User: The target is a DUF4174 domain-containing protein from Gammaproteobacteria, possibly just one domain of it, and the binder is an 89-residue helical miniprotein.

Target: MRKFLLASLFSTLIGAGSAGAATLDDLQWDYRVIAVFTPTDTAGEQAAGELSNTVGIAGRDIAWFVASPDAMHSNLSQPIERSSITALHDTGGFQAVLVGKDGGVKARQSESLDIKAFFDEIDSMPMRQQEMQQQ

Starting binder: NESAATRRRRRRLKRAIRRLLRRLKRRLRKLAKRSRRARYILRMKKFYDDPEDYAVFLAIEAGKVSDPELKEIIEEMTKALRDYIKVKQ

In silico complex, binder last:
């Protein structure tokens, strides 16, 4: 009972104070996410170029982000709060992270960006689903 | 072509459904402490990250479950995922 009354007040306050940038939570169930963290802006530009030129991103519902020290690149025009993206980064150096539509981290890469390996992870899900259902 | 008001309403609906799904997942996780079927359903989530695929899986599992609490949770999750799919276009 008290929780529902609070939710009503919360909706009013959010309308006034929540006009800020969206977060990765707003992408859940709409997109898979590839987040790439690079130690230099030049490496970031290279990763963003690779992602931009890769066929198959849109067909897998992937939103991608490349965070470098001074820049953020993305295939989405909607701004996404940098802190929600950098929260995925659990090392001090390069990292690439794949997040499923369910919001779970599916894979991490510590050496370099390998987009095909992420596609393979995504594409293997239907086969694993079928195998599990037949048990 | 979509108005700003319509976009805000859709975003509010999506957030509400995501909150419901998180609450239902928490209930399922608590049930998994005493139910092997609930634990199985939680583990299988990682293979069904697409909301349409997950909704189909849950609907099938609802037909196999006799525990009324578990059945209610996964039926509510199924409905929530289907509602989300309608909202996202």
């Amino acid at each position: 009972m008290r929780k529902f009354l609070l939710a009503s007040l919360f909706s009013t306050l959010i309308g006034a104070g929540s006009a800020g940038a969206a977060t990765l939570d707003d992408l859940q169930w709409d997109y898979r996410v590839i987040a790439v963290f690079t130690p230099t802006d030049t490496a970031g530009e290279q990763a963003a170029g690779e992602l931009s030129n890769t066929v198959g991103i849109a067909g897998r519902d992937i939103a991608w982000f490349v965070a470098s020290p001074d820049a953020m690149h993305s295939n989405l025009s909607q701004p996404i709060e940098r802190s929600s993206i950098t929260a995925l980064h659990d090392t001090g150096g390069f990292q690439a992270v794949l997040v499923g539509k369910d919001g779970g981290v599916k894979a991490r890469q510590s050496e370099s960006l390998d987009i095909k390996a992420f596609f393979d992870e995504i594409d293997s899900m239907p086969m694993r689903q079928q195998e599990m259902q037949q048990q | 072509n979509e108005s700003a008001a319509t976009r805000r309403r859709r975003r509010r609906l999506k957030r509400a459904i995501r909150r419901l799904l998180r609450r239902l997942k928490r209930r399922l996780r608590k049930l998994a402490k005493r139910s092997r079927r609930a634990r199985y359903i939680l583990r299988m989530k990682k293979f069904y990250d697409d909301p349409e695929d997950y909704a189909v899986f849950l609907a099938i599992e609802a037909g196999k479950v006799s525990d009324p609490e578990l059945k209610e949770i996964i039926e509510e999750m199924t409905k929530a995922l289907r509602d989300y799919i309608k909202v996202k276009q």

Where do they meet?

Advisor: The binder's first and fourth helices meet the target's stretch from Asp25 to Asp30, which includes Trp29. Its second helix and the following loop reach target Arg32, Gly100 to Lys106, and the region from Met125 onward. All structures and binding effects here are predictions from modelled interfaces, not measurements.

User: What does R18K/Y84F do? Binder Arg18 forms a salt bridge with target Asp26, hydrogen-bonds to Asp25's backbone and lies against Gln28 and Trp29. Binder Tyr84 rests on Trp29 and hydrogen-bonds to Asp30 and Gln28's backbone.

Advisor: This candidate is predicted to bind much more weakly, with no reliable pose. Lysine keeps the charge but lacks arginine's broad hydrogen-bonding group, and phenylalanine lacks the hydroxyl. Either loss could be responsible.

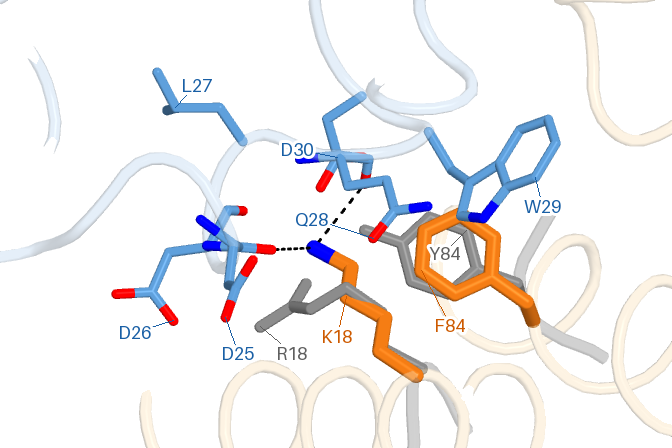
R18K/Y84F beside target Asp25 to Asp30, with old side chains gray, new ones orange and target residues blue. Each close-up shows one of several predicted models, with close polar atoms joined by dashes; the text goes by what most predictions agree on, which may be fewer bonds.

User: And R18E/L81K? Besides Arg18, this changes binder Leu81, which lies against target Trp29.

Advisor: Predicted binding is sharply reduced, and the binder's placement is uncertain. Glutamate would face the target's aspartates with a like charge, while lysine would put a charge into a hydrophobic contact.

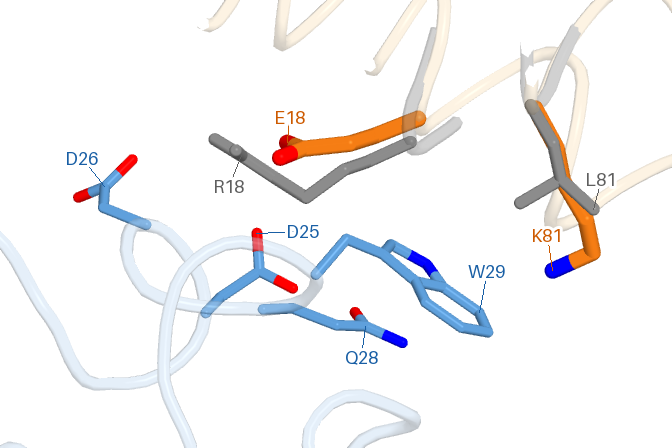
R18E/L81K overlaid on the earlier pose, near target Asp25, Asp26, Gln28 and Trp29.

User: What about R29E/K45S? Binder Arg29 has no lasting target contact, while binder Lys45 forms a salt bridge with target Asp102.

Advisor: It outperforms the start in silico and becomes the best design so far. Ser45 hydrogen-bonds to Asp102, and Glu29 stays off the interface. The pose shifts, bringing binder Tyr48 onto target Pro126 and drawing binder Met44 and Phe47 away from target Met132 and Arg128. The shorter serine may allow that repositioning, but neither edit is tested alone.

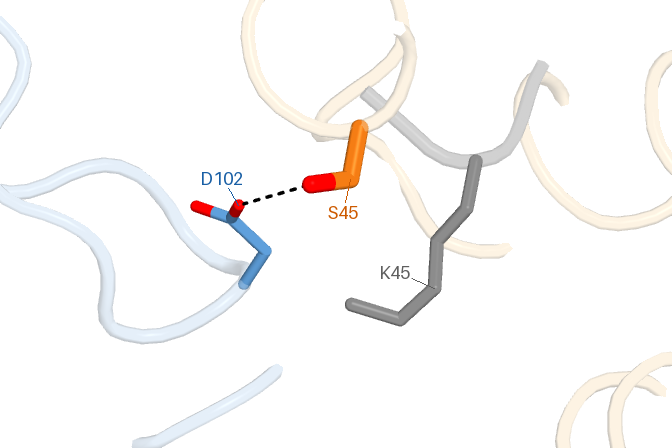
K45S beside target Asp102.

User: Building on that, what does D53S/Y84D do? Binder Asp53 grazes target Gln129, and Tyr84 still meets target Gln28, Trp29 and Asp30.

Advisor: The candidate underperforms badly in silico and has no dependable pose. Position 84 is the likelier cause, since aspartate removes the ring from Trp29 and brings negative charge near Asp30.

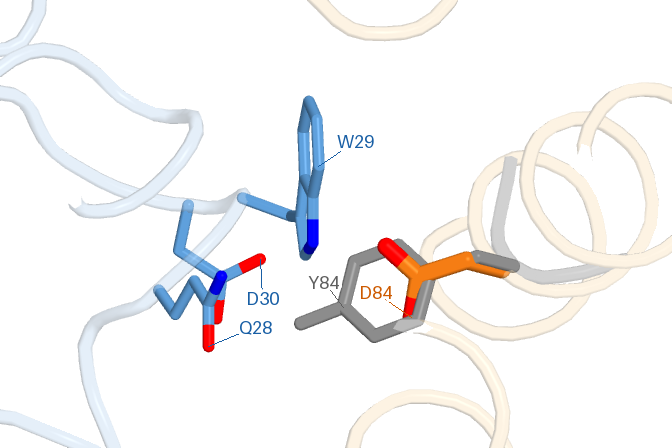
Y84D overlaid on the earlier pose, near target Gln28, Trp29 and Asp30.

User: How does M44L/F47Q fare? Binder Met44 now lacks a steady contact, and binder Phe47 only brushes target Met125 and Pro126.

Advisor: Predicted binding is essentially unchanged, so the edits are not kept. Gln47 rests on Pro126, Leu44 makes no steady contact, and binder Ser45 lets go of target Asp102. An aromatic ring seems dispensable at position 47.

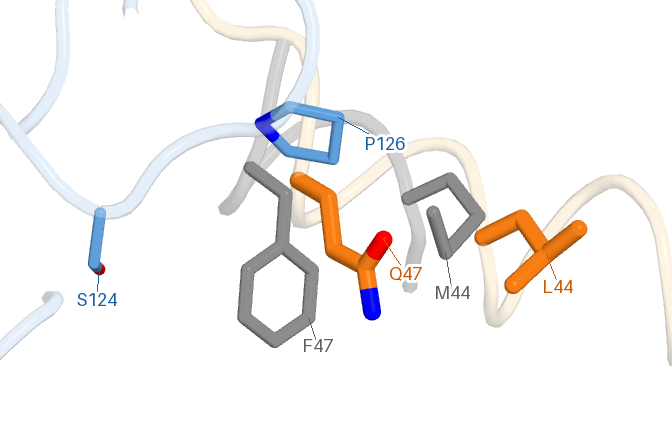
M44L/F47Q near target Ser124 and Pro126.

User: What about D49W/V56A? Binder Asp49, in the loop, forms a salt bridge with target Arg32, lies against Gly100 and Lys101, and hydrogen-bonds to Lys101's backbone. Binder Val56 has no regular target partner.

Advisor: This one is predicted to bind more weakly. Trp49 spreads across target Arg32, Gly100, Lys106, Glu121, Ile122 and Met125, binder Asp50 takes over the Arg32 salt bridge, and Ala56 stays clear. The extra packing apparently cannot replace Asp49's polar bonds.

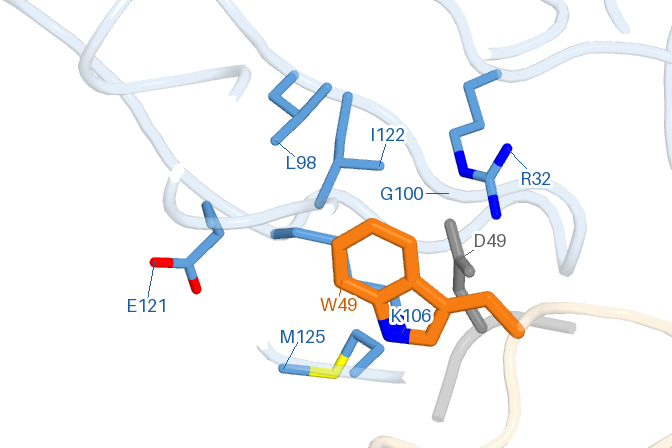
D49W among target Arg32, Gly100, Lys106, Glu121, Ile122 and Met125.

User: And K46R/D49H? This replaces Asp49 again, along with binder Lys46, whose backbone hydrogen-bonds to target Lys106.

Advisor: Predicted binding falls steeply. Arg46 keeps the backbone bond, while His49 lies against target Lys106, Ile122 and Met125, and binder Asp50 again pairs with target Arg32. Both replacements at 49 lose the bond to Lys101's backbone, suggesting that this spot prefers a small acidic side chain.

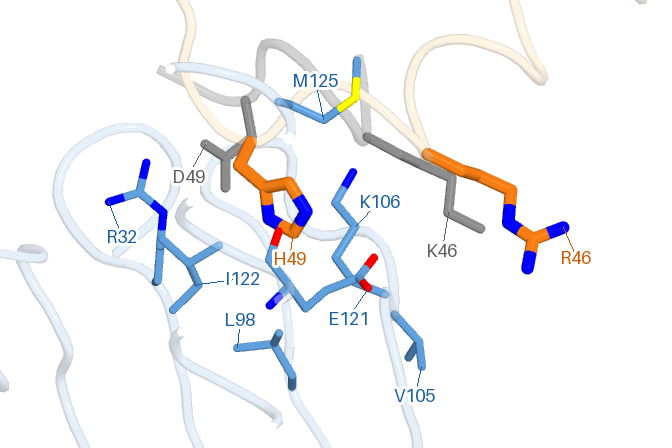
K46R/D49H near target Arg32, Lys106, Ile122 and Met125.

User: What happens with Y40E/L81F? Binder Tyr40 makes no steady target contact, and Leu81 sits against target Trp29.

Advisor: The candidate performs about the same in silico and is not carried forward. Phe81 still meets Trp29, and Glu40 stays off the interface. Position 81 appears to accept another large hydrophobic side chain.

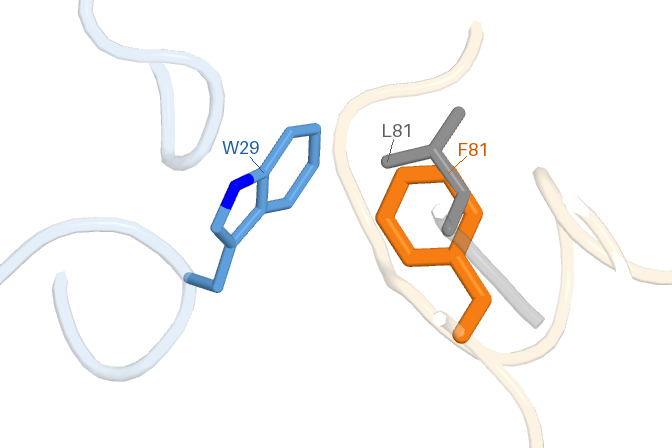
L81F beside target Trp29.

User: And Y48L/D53V? Binder Tyr48 rests on target Pro126, and Asp53 is only just within reach of target Gln129.

Advisor: Predicted binding again holds level, leaving the best design so far in place. Leu48 and Val53 both settle against Gln129, and binder Met44 and Phe47 regain their starting partners, target Met132 and Arg128. This edge seems to allow several comparable arrangements.

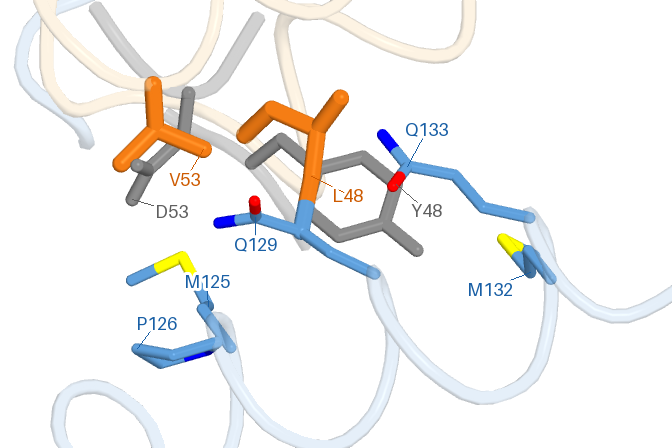
Y48L/D53V near target Met125, Pro126, Gln129, Met132 and Gln133.

User: What does L21D/K88F do? Binder Leu21 presses on target Trp29, while binder Lys88 sits near the like charge of target Lys101.

Advisor: It is predicted to bind far more weakly. The pose shifts, Asp21 makes no steady contact, and Phe88 just skims target Asp30. Binder Ile17 moves onto Trp29, but losing leucine's hydrophobic cover probably outweighs both that and any relief from charge repulsion.

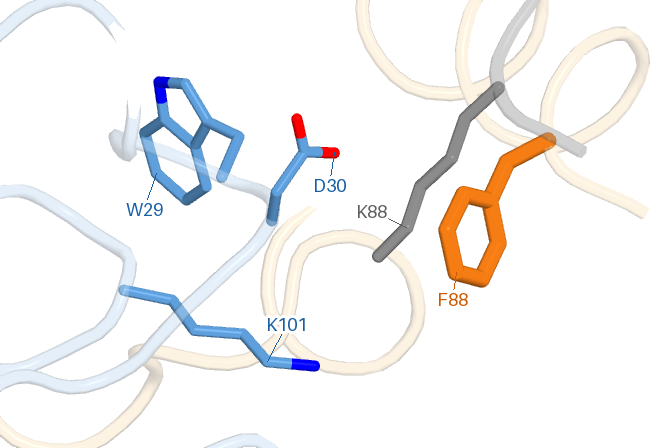
K88F near target Trp29, Asp30 and Lys101.

User: What about K25E/M77N? Binder Lys25 has slight contact with target Asp102, and binder Met77 has no steady partner on the target.

Advisor: Predicted binding is greatly reduced, with no trustworthy pose. Such sparse contacts do not explain the drop. Glutamate might repel Asp102, or asparagine might unsettle the binder's fourth helix.

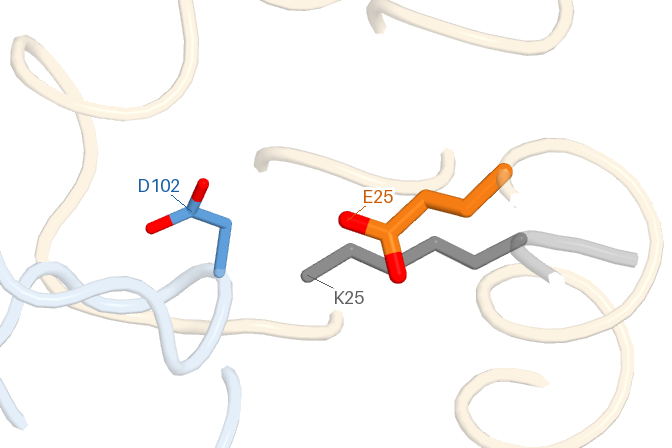
K25E overlaid on the earlier pose, near target Asp102.

User: And R18Y/F47Q? Binder Arg18 holds target Asp25, Asp26 and Gln28, while Phe47 lightly touches target Met125 and Pro126.

Advisor: It underperforms by a wide margin in silico, and its placement is unresolved. F47Q was tolerated alongside M44L, which points toward R18Y. Tyrosine has bulk but cannot form the salt bridge with Asp26.

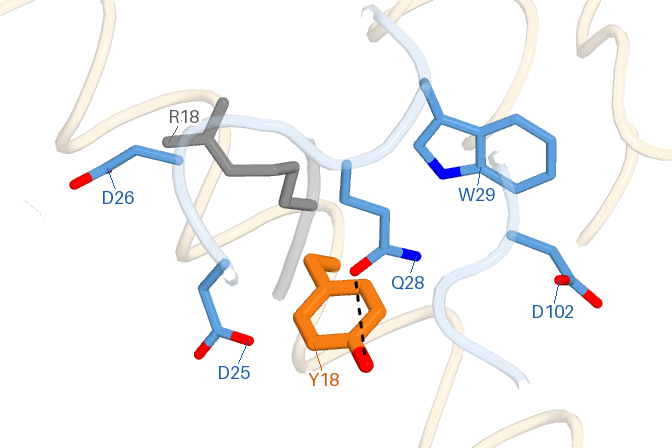
R18Y near target Asp25, Asp26, Gln28, Trp29 and Asp102.

User: How about R18S/K25M? These replace the binder's arginine at target Asp26 and its lysine near target Asp102.

Advisor: Much weaker binding is predicted, again without a settled pose. Both edits remove positive charge facing acidic residues, and serine is probably too short to bridge to Asp25 and Asp26. Since even lysine at 18 accompanies a large drop, arginine's shape may matter as well as its charge.

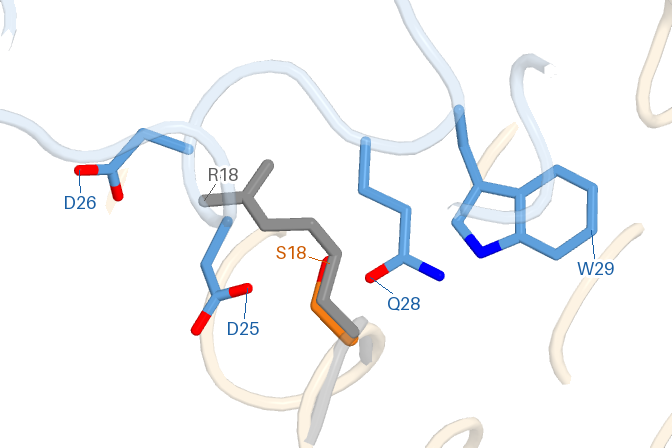
R18S overlaid on the earlier pose, near target Asp25, Asp26, Gln28 and Trp29.

User: What does Y48W/Y84S do? Binder Tyr48 contacts target Pro126, and Tyr84 covers target Trp29 while bonding to Gln28 and Asp30.

Advisor: Predicted binding drops a long way. In a shifted pose, Trp48 lies against target Gln129 and Gln133, while Ser84 hardly reaches Trp29 and makes neither hydrogen bond. Position 48 tolerated leucine, so the loss at 84 is the stronger suspect.

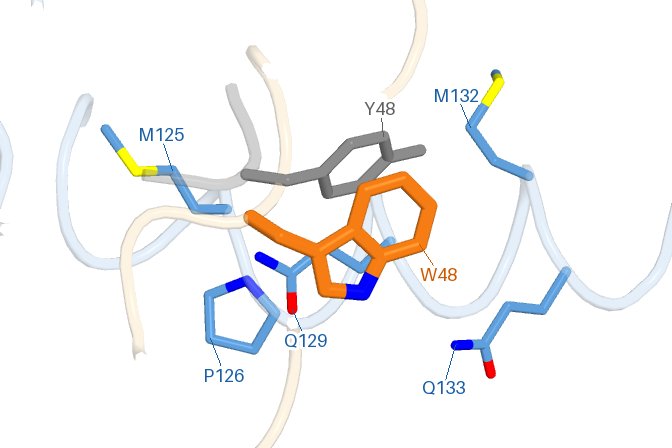
Y48W near target Met125, Pro126, Gln129, Met132 and Gln133.

User: And S45H/Y84N? This changes Tyr84 together with binder Ser45, which hydrogen-bonds to target Asp102.

Advisor: The candidate is predicted to bind much more weakly. The pose moves, His45 rests against Asp102, and Asn84 only grazes target Trp29 and Asp30. A small polar group seemingly cannot replace tyrosine, which combines packing with a far-reaching hydroxyl.

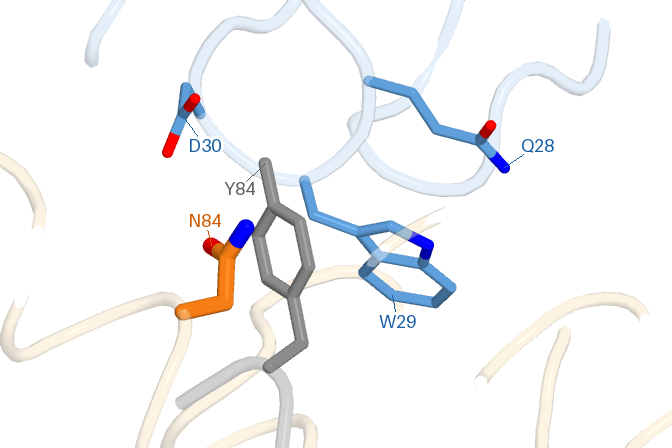
Y84N near target Gln28, Trp29 and Asp30.

User: What about F47K/Y54V? Binder Phe47 brushes target Met125 and Pro126, and binder Tyr54, in the third helix, makes marginal contact with target Trp29.

Advisor: Predicted binding is greatly improved, making this the best design so far. Val54 fits against Trp29, and binder Arg18 returns to that ring. Lys47 lies along target Gln130 with a backbone hydrogen bond, binder Tyr48 moves onto target Met127 and Gln130, and Ser45 releases target Asp102. The compact valine may let the binder close around Trp29, though the credit belongs to the pair.

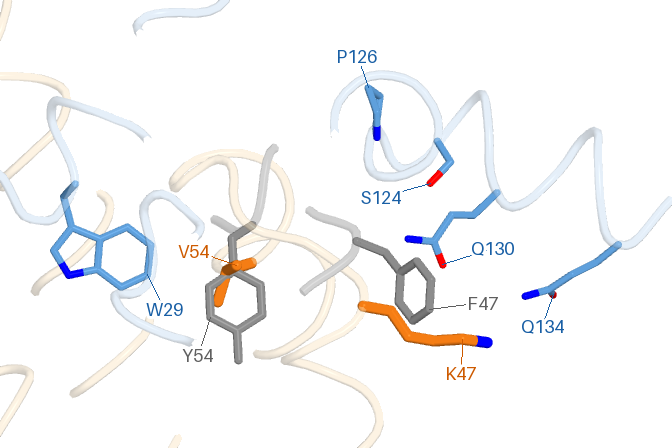
F47K/Y54V near target Trp29, Pro126, Gln130 and Gln134.

User: From there, what does K14G/D53W do? Binder Lys14 forms a salt bridge with target Asp30, and binder Asp53 now lies against target Met127 and hydrogen-bonds to its backbone.

Advisor: It underperforms heavily in silico, with no credible pose. Glycine removes the salt bridge and may loosen the first helix, while tryptophan could crowd Met127 and sacrifice that hydrogen bond.

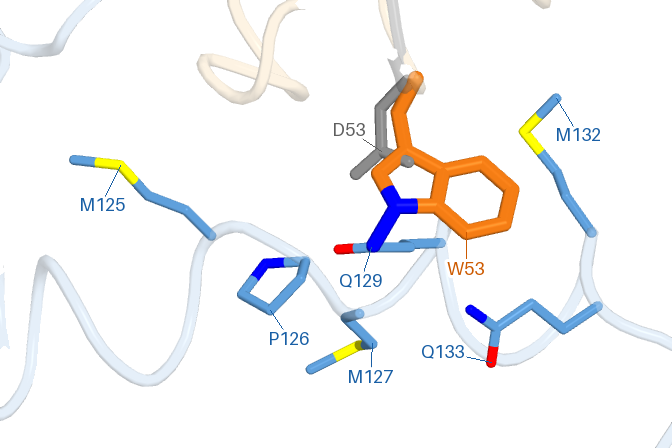
D53W near target Met125, Pro126, Met127, Gln129, Met132 and Gln133.

User: Which design comes out best overall?

Advisor: The one carrying R29E/K45S/F47K/Y54V, which is predicted to bind far more tightly than the start, with a confidently modelled interface.

Final binder: NESAATRRRRRRLKRAIRRLLRRLKRRLEKLAKRSRRARYILRMSKKYDDPEDVAVFLAIEAGKVSDPELKEIIEEMTKALRDYIKVKQ

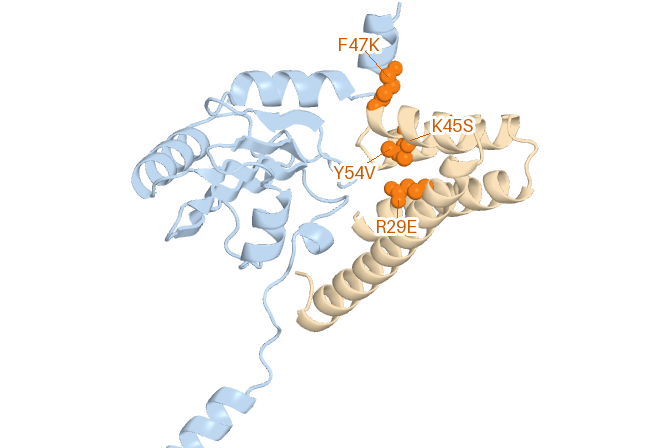
The final complex, with the target pale blue, the binder pale orange and side chains that differ from the start as orange spheres.

User: So what does this target want from a binder?

Advisor: The predictions favor a hydrophobic cradle for target Trp29, formed by binder Leu21, Pro51, Val54, Tyr84 and leucine or phenylalanine at 81. Around it they favor Arg18 for target Asp25 and Asp26, Tyr84's hydroxyl for Gln28 and Asp30, and Lys14 for Asp30.

In the binder's loop they favor acidic residues, with Asp49 facing target Arg32 and Asp50 facing target Lys101. Binder Lys47, Tyr48, Asp53 and Val56 cover target Met127 and Gln130, an edge where earlier designs tolerate some variation.

Because the edits come in pairs, single-position lessons remain inferences. The predictions argue against replacing binder Arg18 or Tyr84, putting charge at 21 or 81 beside target Trp29, and trading the binder's polar bonds at 49 or 53 for bulky rings.